# Designing an antibody Fv against an ArsR-family regulator

The target is an ArsR-family transcriptional regulator from Methylobacteriaceae, and the binder is an antibody Fv.

Target sequence: MNDDAALSMLVALAQETRLAVLLTLLRHLPDGVSAGRLAEAVGCAPSTLSFHVQHLAGAGLVRSHRQAQSVVYFAVPDTVGGLTTFLTRECCQGRPESCGLPPVGRMTQGQGCS

Starting Fv: VH: EVQLQQSGPELVKPGASVKMSCKASGYFSEYSYMHWVKQKPGQGLEWIGYILAAIDKVKYNEKFKGKATLTSDKSSSTAYMELSSLTSEDSAVYYCARKNDFDYWGQGTLVTVSA VL: DIVMTQSPATLSVTPGDRVSLSCRASQSIYDDLHWYRQKSHESPRLLIKYASKLFSGIPSRFSGSGSGSDFTLSINSVEPEDVGVYYCQNNYRSPYTFGSGTKLEIK

Backbone model:
Amino acid sequence: MNDDAALSMLVALAQETRLAVLLTLLRHLPDGVSAGRLAEAVGCAPSTLSFHVQHLAGAGLVRSHRQAQSVVYFAVPDTVGGLTTFLTRECCQGRPESCGLPPVGRMTQGQGCS
Amino acid sequence: EVQLQQSGPELVKPGASVKMSCKASGYFSEYSYMHWVKQKPGQGLEWIGYILAAIDKVKYNEKFKGKATLTSDKSSSTAYMELSSLTSEDSAVYYCARKNDFDYWGQGTLVTVSA
Amino acid sequence: DIVMTQSPATLSVTPGDRVSLSCRASQSIYDDLHWYRQKSHESPRLLIKYASKLFSGIPSRFSGSGSGSDFTLSINSVEPEDVGVYYCQNNYRSPYTFGSGTKLEIK
């Protein structure tokens, strides 16, 4: 993931409703959340939800799936993992503990620097 | 299905300018990058630049600064590229491609520069 | 600028063959490498993103491997529809440069 990809994701997340949407979807993985339930969970109108989700999807953070006559939304785990790696990889090339990460030699794979 | 519909071919004279469009059908967001790529006949691909409408950000390959100008119209989900001071070296197919992973491409716009 | 070097320039194969296409970056780009196929008179199509992640709708006979500066696209059983030019792309830093391509032909 490059700086430009990370920038668009950070810009898309710099809004309270969009942040709440992403966090809600992450909690439900590997399952999705229907548009109606998601709007209810974050406390916004369905049209407001649709607007915010379109922007998260544009940044690659959310994916949709049509199921019958409803839409189900999913967080994209690889994109979130990619952003996490992007934010930490400079520390992983030096001293991971400087960013509050575990030392390289004692950790399980995927829980910091790998 | 996501489609990027580009404007039709252009036949232009040296020294002129041309402005082409790339319109997203269906789902499009100002938080998505739109990239532009040049391909001369029988040759490879050359990245020109991108626009990110959400923050009015444009980035150019240094090779195309002063040649290409990227803009967008959020209300119509359309990105534009203008090429100025055309020469025969500008004769190519120009593609738009969306998002930072270039996941979908337009059909291309052929620009032919001839005297 | 990051230079992307692809080899071979042309690869002639028989349907059913397993093939490997090479891409080398002039510096480490981690896994920020994409692969595309361009069929004659068509736009490029994304095949593999981030060196090894198969794009949605792409047949599973395609796979990617490598990291750092050396990358490989593999097709485990070539089909006639796989004819075209394959490009790798640096997606690590702008300018987002492409390799010169590998042309895949059927004998």

The site is largely helical. It takes in the target's N-terminal stretch from Met1 to Ala12, Arg18, the segment from Gln54 to Gly60, and Asp78, Arg89 and Glu90. Residues are numbered sequentially along each chain, without an antibody numbering scheme.

All structures and binding effects described here come from computation, not measurement. Each candidate is compared with the parent sequence, meaning the best design so far.

## 1. Heavy-chain Ser32 to Ala

Ser32, in CDR-H1, rests against target Gly58 and hydrogen-bonds to its backbone. Changing it to Ala is predicted to leave binding about the same. Alanine keeps the Gly58 contact without the hydrogen bond, which suggests that the hydroxyl adds little. The parent sequence stays.

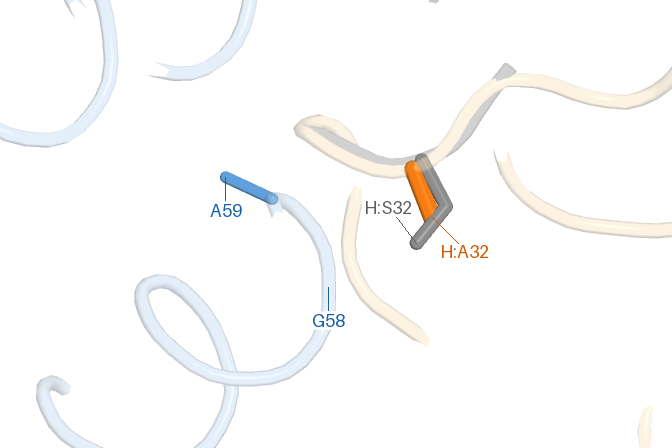
Heavy-chain Ser32 to Ala beside target Gly58 and Ala59, with the old side chain gray, the new one orange and target residues blue. Each close-up shows one of several predicted models, with close polar atoms joined by dashes; the text follows the consensus of the predictions, so the two can differ.

## 2. Light-chain Tyr92 to Phe

In CDR-L3, Tyr92 only grazes target Asn2 and Arg89. The change to Phe is predicted to weaken binding and is dropped. Phenylalanine grazes the same residues, so the contacts do not explain the loss.

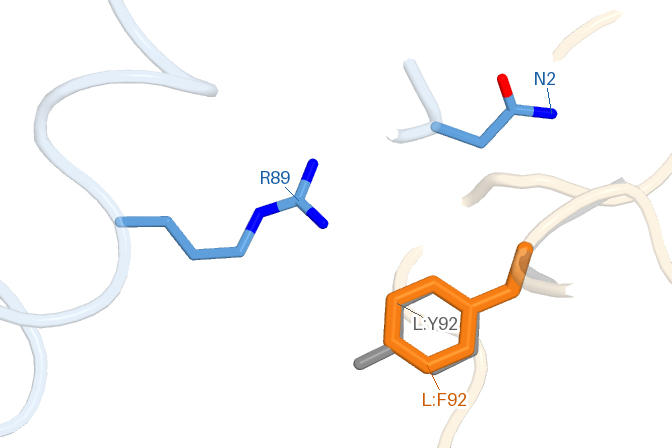
Light-chain Tyr92 to Phe near target Asn2 and Arg89.

## 3. Light-chain Tyr96 to Arg

Tyr96, also in CDR-L3, lies against target Asn2 and hydrogen-bonds to Asn2 and Asp4. With Arg here, binding is predicted to weaken sharply, and the candidate is discarded. No reliable bound arrangement emerges. Although arginine could in principle pair with Asp4, its long, flexible side chain is probably a poor substitute for a rigid ring holding a hydroxyl in place.

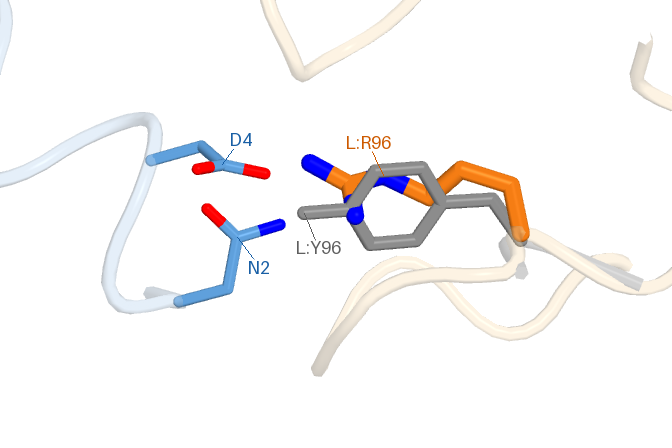
Light-chain Tyr96 to Arg, laid onto the parent sequence's pose, with target Asn2 and Asp4.

## 4. Light-chain Tyr96 to Trp

The same tyrosine, with its bonds to target Asn2 and Asp4, now becomes Trp. This too is predicted to weaken binding greatly, and the complex again cannot be modelled with confidence. Tryptophan is aromatic but bulkier, and it lacks the hydroxyl. Taken with the Arg result, this suggests that the position depends on tyrosine's particular shape and hydrogen bonding. Tyr96 stays.

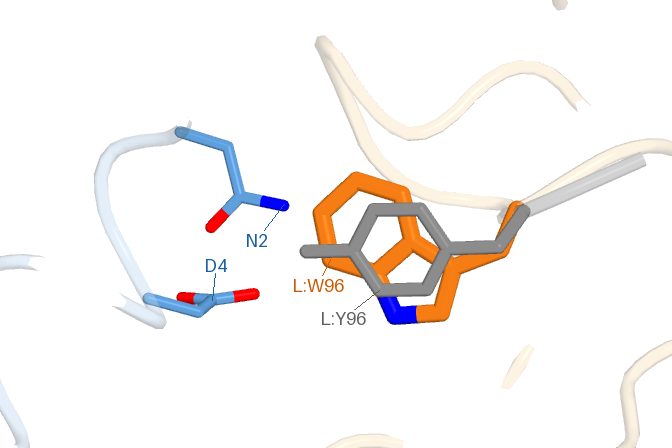
Light-chain Tyr96 to Trp with target Asn2 and Asp4.

## 5. Light-chain Tyr30 to Glu

Tyr30, in CDR-L1, hydrogen-bonds to target Gln93. Predicted binding hardly moves when it becomes Glu. The glutamate finds no stable partner, and heavy-chain Glu30 loses its contact with target His55. Both lost interactions appear dispensable, but the parent sequence is kept.

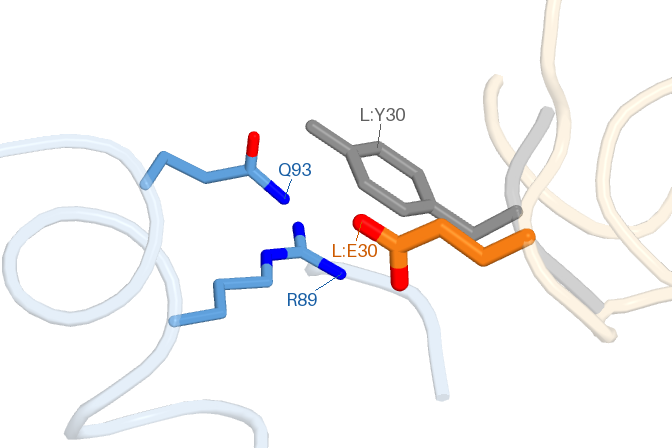
Light-chain Tyr30 to Glu near target Arg89 and Gln93.

## 6. Light-chain Tyr50 to Phe

This CDR-L2 tyrosine makes only glancing contact with target Met1. Replacing it with Phe has no clear predicted effect on binding. The ring still brushes Met1, while light-chain Tyr30 gains contact with target Arg89. The hydroxyl seems to have no important partner, and the change is not adopted.

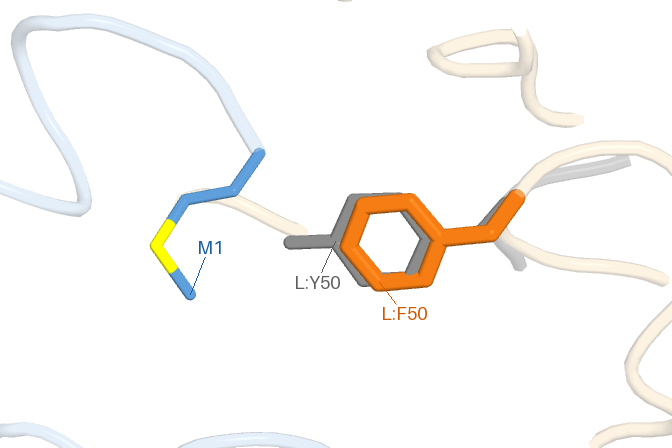
Light-chain Tyr50 to Phe beside target Met1.

## 7. Heavy-chain Tyr27 to Glu

In CDR-H1, Tyr27 leans on target Gln54 and hydrogen-bonds to its backbone. Glu in its place is predicted to leave binding essentially unchanged. It still touches Gln54, and the backbone of heavy-chain Phe28 now bonds to that residue, perhaps compensating for the lost bond. Light-chain Tyr30 lets go of target Gln93. The parent sequence stands.

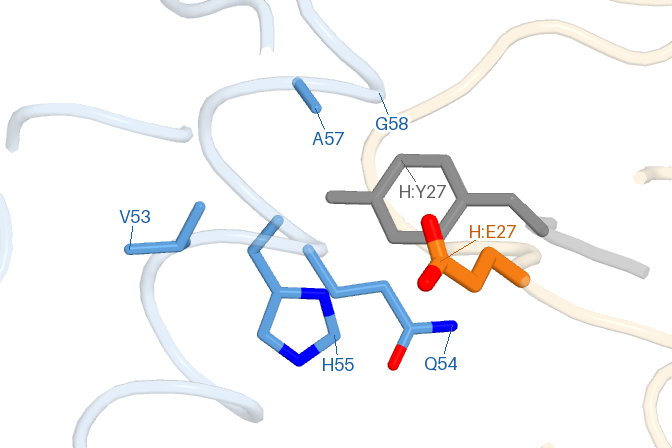
Heavy-chain Tyr27 to Glu with target Val53, Gln54, His55, Ala57 and Gly58.

## 8. Heavy-chain Tyr33 to Leu

Tyr33, in CDR-H1, sits against target Asp4 and Ser8 and hydrogen-bonds to the Asp4 backbone. The change to Leu is predicted to strengthen binding greatly, and this candidate becomes the parent sequence.

Leucine gives up the hydrogen bond but still contacts Asp4 and Ser8. Other heavy-chain residues gain contacts: Leu52 with target Leu7, Lys59 with Asp4, and Lys99 with Gly58. Light-chain Tyr30 loses its bond to target Gln93. A plausible reading is that the smaller side chain lets the target's N-terminal helix settle more snugly against the heavy chain, which outweighs the lost bonds.

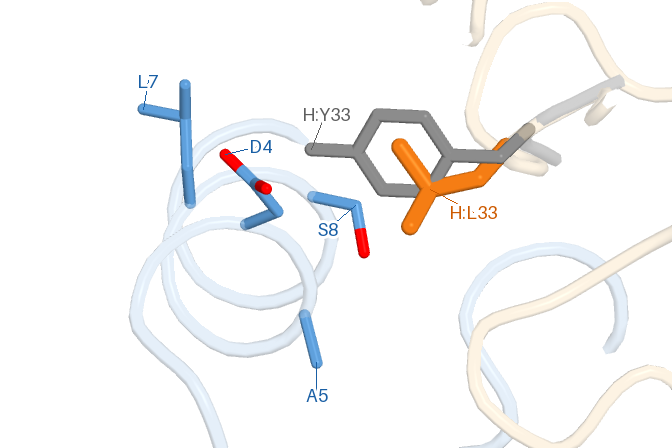
Heavy-chain Tyr33 to Leu against target Asp4, Ala5, Leu7 and Ser8.

## 9. Heavy-chain Phe28 to Ser

Phe28, in CDR-H1, has no consistent contact with the target. Binding is predicted to strengthen when it becomes Ser, so this change is carried forward alongside Leu33.

Serine touches target Gln54 and hydrogen-bonds to His55, while heavy-chain Ser29 loses its own bond to His55. Light-chain Tyr50 gains contact with target Met1, and heavy-chain Ser32 and Leu52 lose contact with target Gly58 and Leu7, respectively. A small polar residue probably fits this polar patch better than a large hydrophobic ring, although the wider rearrangement may also contribute.

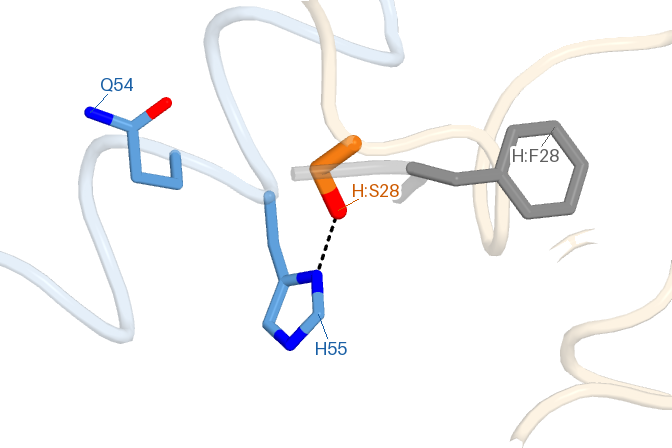
Heavy-chain Phe28 to Ser beside target Gln54 and His55.

## 10. Light-chain Tyr30 to Glu

In the current parent sequence, Tyr30 rests on target Arg89. Changing it to Glu in this setting again makes little difference to predicted binding, and Tyr is retained.

Glutamate forms no lasting contact, despite the nearby positive charge. Light-chain Asp32 loses its salt bridge to Arg89, and both it and light-chain Tyr50 lose packing against target Met1. Heavy-chain Lys99 gains contact with target Gly58 and a bond to the Ala57 backbone, which may offset those losses.

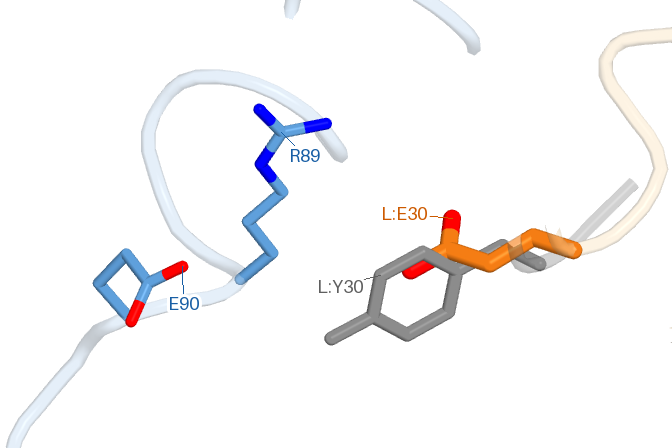
Light-chain Tyr30 to Glu near target Arg89 and Glu90.

## 11. Heavy-chain Tyr50 to Ile

This CDR-H2 tyrosine presses against target Asp4 and hydrogen-bonds to it. Substituting Ile is predicted to weaken binding, so Tyr stays.

Isoleucine still touches Asp4 but cannot hydrogen-bond through its side chain. Heavy-chain Ser28 and Asn100 also lose their bonds to target His55 and Asn2, and new packing against target Ala5, Leu7 and Ala57 does not make up the difference. The likely lesson is that an enclosed carboxylate needs polar partners.

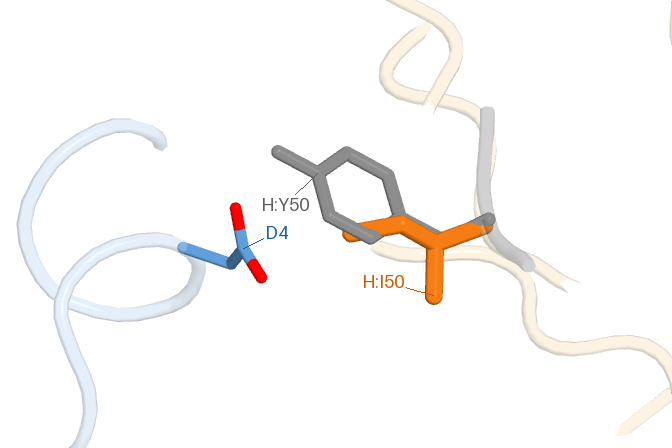
Heavy-chain Tyr50 to Ile beside target Asp4.

## 12. Light-chain Arg93 to His

Arg93, in CDR-L3, just brushes target Glu90. The His candidate is predicted to bind about as well as the parent sequence and does not replace it. Histidine makes no persistent contact, and heavy-chain Lys57 slips off target Leu7. Though opposite in charge, Arg93 and Glu90 apparently meet too loosely to matter much.

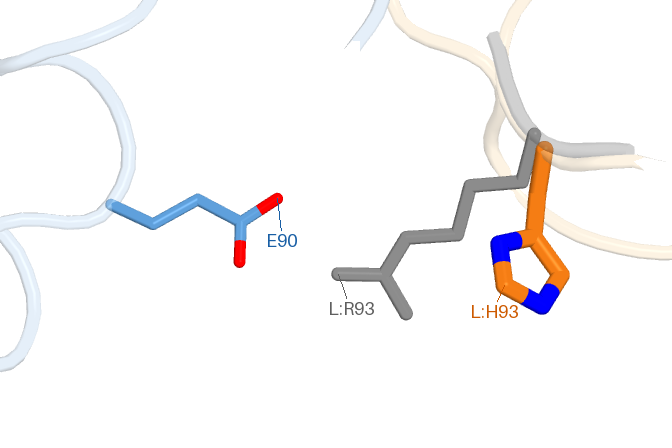
Light-chain Arg93 to His near target Glu90.

## 13. Heavy-chain Asn100 to Met

In CDR-H3, Asn100 hydrogen-bonds to target Asn2 and touches Ala5. Met here is predicted to weaken binding and is set aside.

Methionine lies against both residues without the hydrogen bond. Heavy-chain Lys99 gains a bond to the target's Ala57 backbone, but light-chain Tyr30 and Asp32 lose packing against target Arg89 and Met1. As with Asp4, nonpolar contact seems a poor replacement for a polar partner at Asn2.

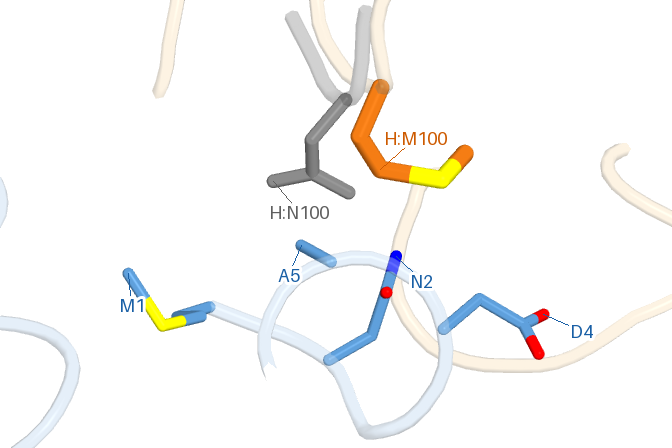
Heavy-chain Asn100 to Met with target Met1, Asn2, Asp4 and Ala5.

## 14. Heavy-chain Tyr31 to Val

Tyr31, in CDR-H1, spans target Val11, Ala12, Arg18 and His55, and hydrogen-bonds to Arg18. The change to Val is predicted to weaken binding, and the parent sequence remains.

Valine keeps Ala12 and His55, touches Gly58 and bonds to Ser8 through its backbone, but it no longer reaches Val11 or Arg18. Heavy-chain Leu52 and Ile55 gain contact with target Leu7, while light-chain Tyr30 leaves target Arg89. The short side chain probably cannot match a ring that both covers a nonpolar patch and carries a hydroxyl out to Arg18.

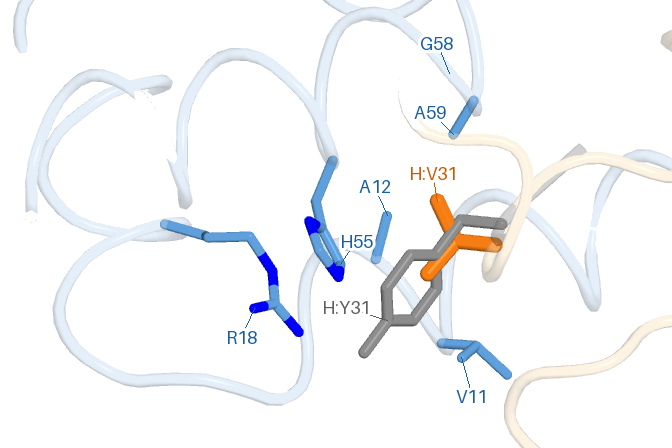
Heavy-chain Tyr31 to Val among target Val11, Ala12, Arg18, His55, Gly58 and Ala59.

## 15. Light-chain Ser94 to Arg

Ser94, in CDR-L3, is in marginal contact with target Asp4. With Arg, predicted binding stays roughly level, and the change is not kept.

Arginine lies against Asp4 and forms a salt bridge, but heavy-chain Lys59 loses its own contact and salt bridge there. Light-chain Tyr30 also leaves target Arg89. One positive partner seems simply to replace another.

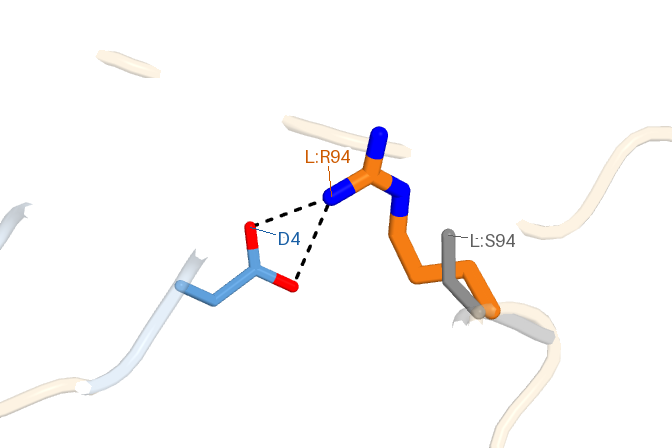
Light-chain Ser94 to Arg beside target Asp4.

## 16. Light-chain Tyr92 to Lys

Tyr92 now lies against target Arg89 and hydrogen-bonds to Glu90. Changing it to Lys is predicted to have little effect on binding, and Tyr is kept.

Lysine loses those contacts and only skims target Asn2, so they appear inessential. The contacts do not show why Lys is tolerated when Phe is not, and the two are tested in different parent sequences.

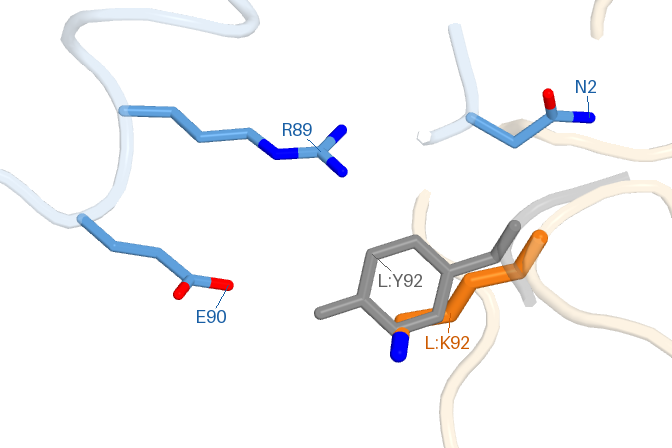
Light-chain Tyr92 to Lys near target Asn2, Arg89 and Glu90.

## The resulting design

The best design is candidate 9, which combines heavy-chain Tyr33 to Leu with heavy-chain Phe28 to Ser. It is predicted to bind much more strongly than the starting Fv, though confidence in its modelled interface is only moderate.

Final Fv: VH: EVQLQQSGPELVKPGASVKMSCKASGYSSEYSLMHWVKQKPGQGLEWIGYILAAIDKVKYNEKFKGKATLTSDKSSSTAYMELSSLTSEDSAVYYCARKNDFDYWGQGTLVTVSA VL: DIVMTQSPATLSVTPGDRVSLSCRASQSIYDDLHWYRQKSHESPRLLIKYASKLFSGIPSRFSGSGSGSDFTLSINSVEPEDVGVYYCQNNYRSPYTFGSGTKLEIK

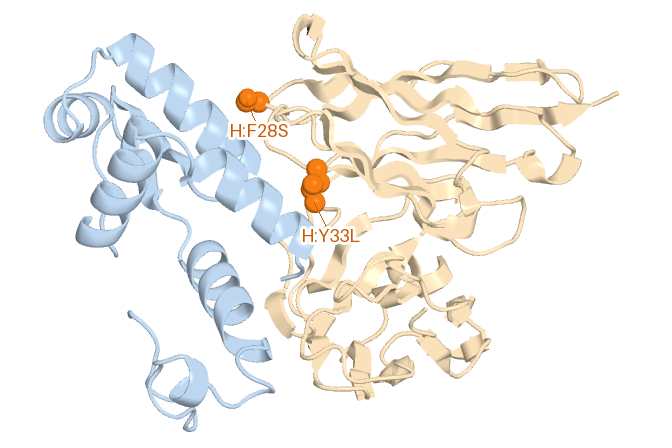
The final complex, with the target pale blue, the binder pale orange and the side chains that differ from the start as orange spheres.

## What this target wants from a binder

The predictions favor polar partners around target Asn2 and Asp4. Light-chain Tyr96 is the most sensitive position tested, supported by heavy-chain Tyr50 at Asp4 and heavy-chain Asn100 at Asn2. Heavy-chain Lys59 supplies a positive charge for Asp4, and adding another nearby brings no predicted gain.

In CDR-H1, the preferred size depends on the position. The predictions favor a medium aliphatic Leu33 against the target's N-terminal helix, a small polar Ser28 beside target Gln54 and His55, and a long aromatic Tyr31 reaching across target Val11 and Ala12 to Arg18.

Heavy-chain positions 27 and 32 and light-chain positions 30, 50, 93 and 94 tolerate the changes tried, without benefit. The predictions argue against Arg or Trp at light-chain 96, Phe at light-chain 92, shortening heavy-chain Tyr31, and replacing the hydrogen-bonding partners of target Asn2 and Asp4 side chains with nonpolar residues.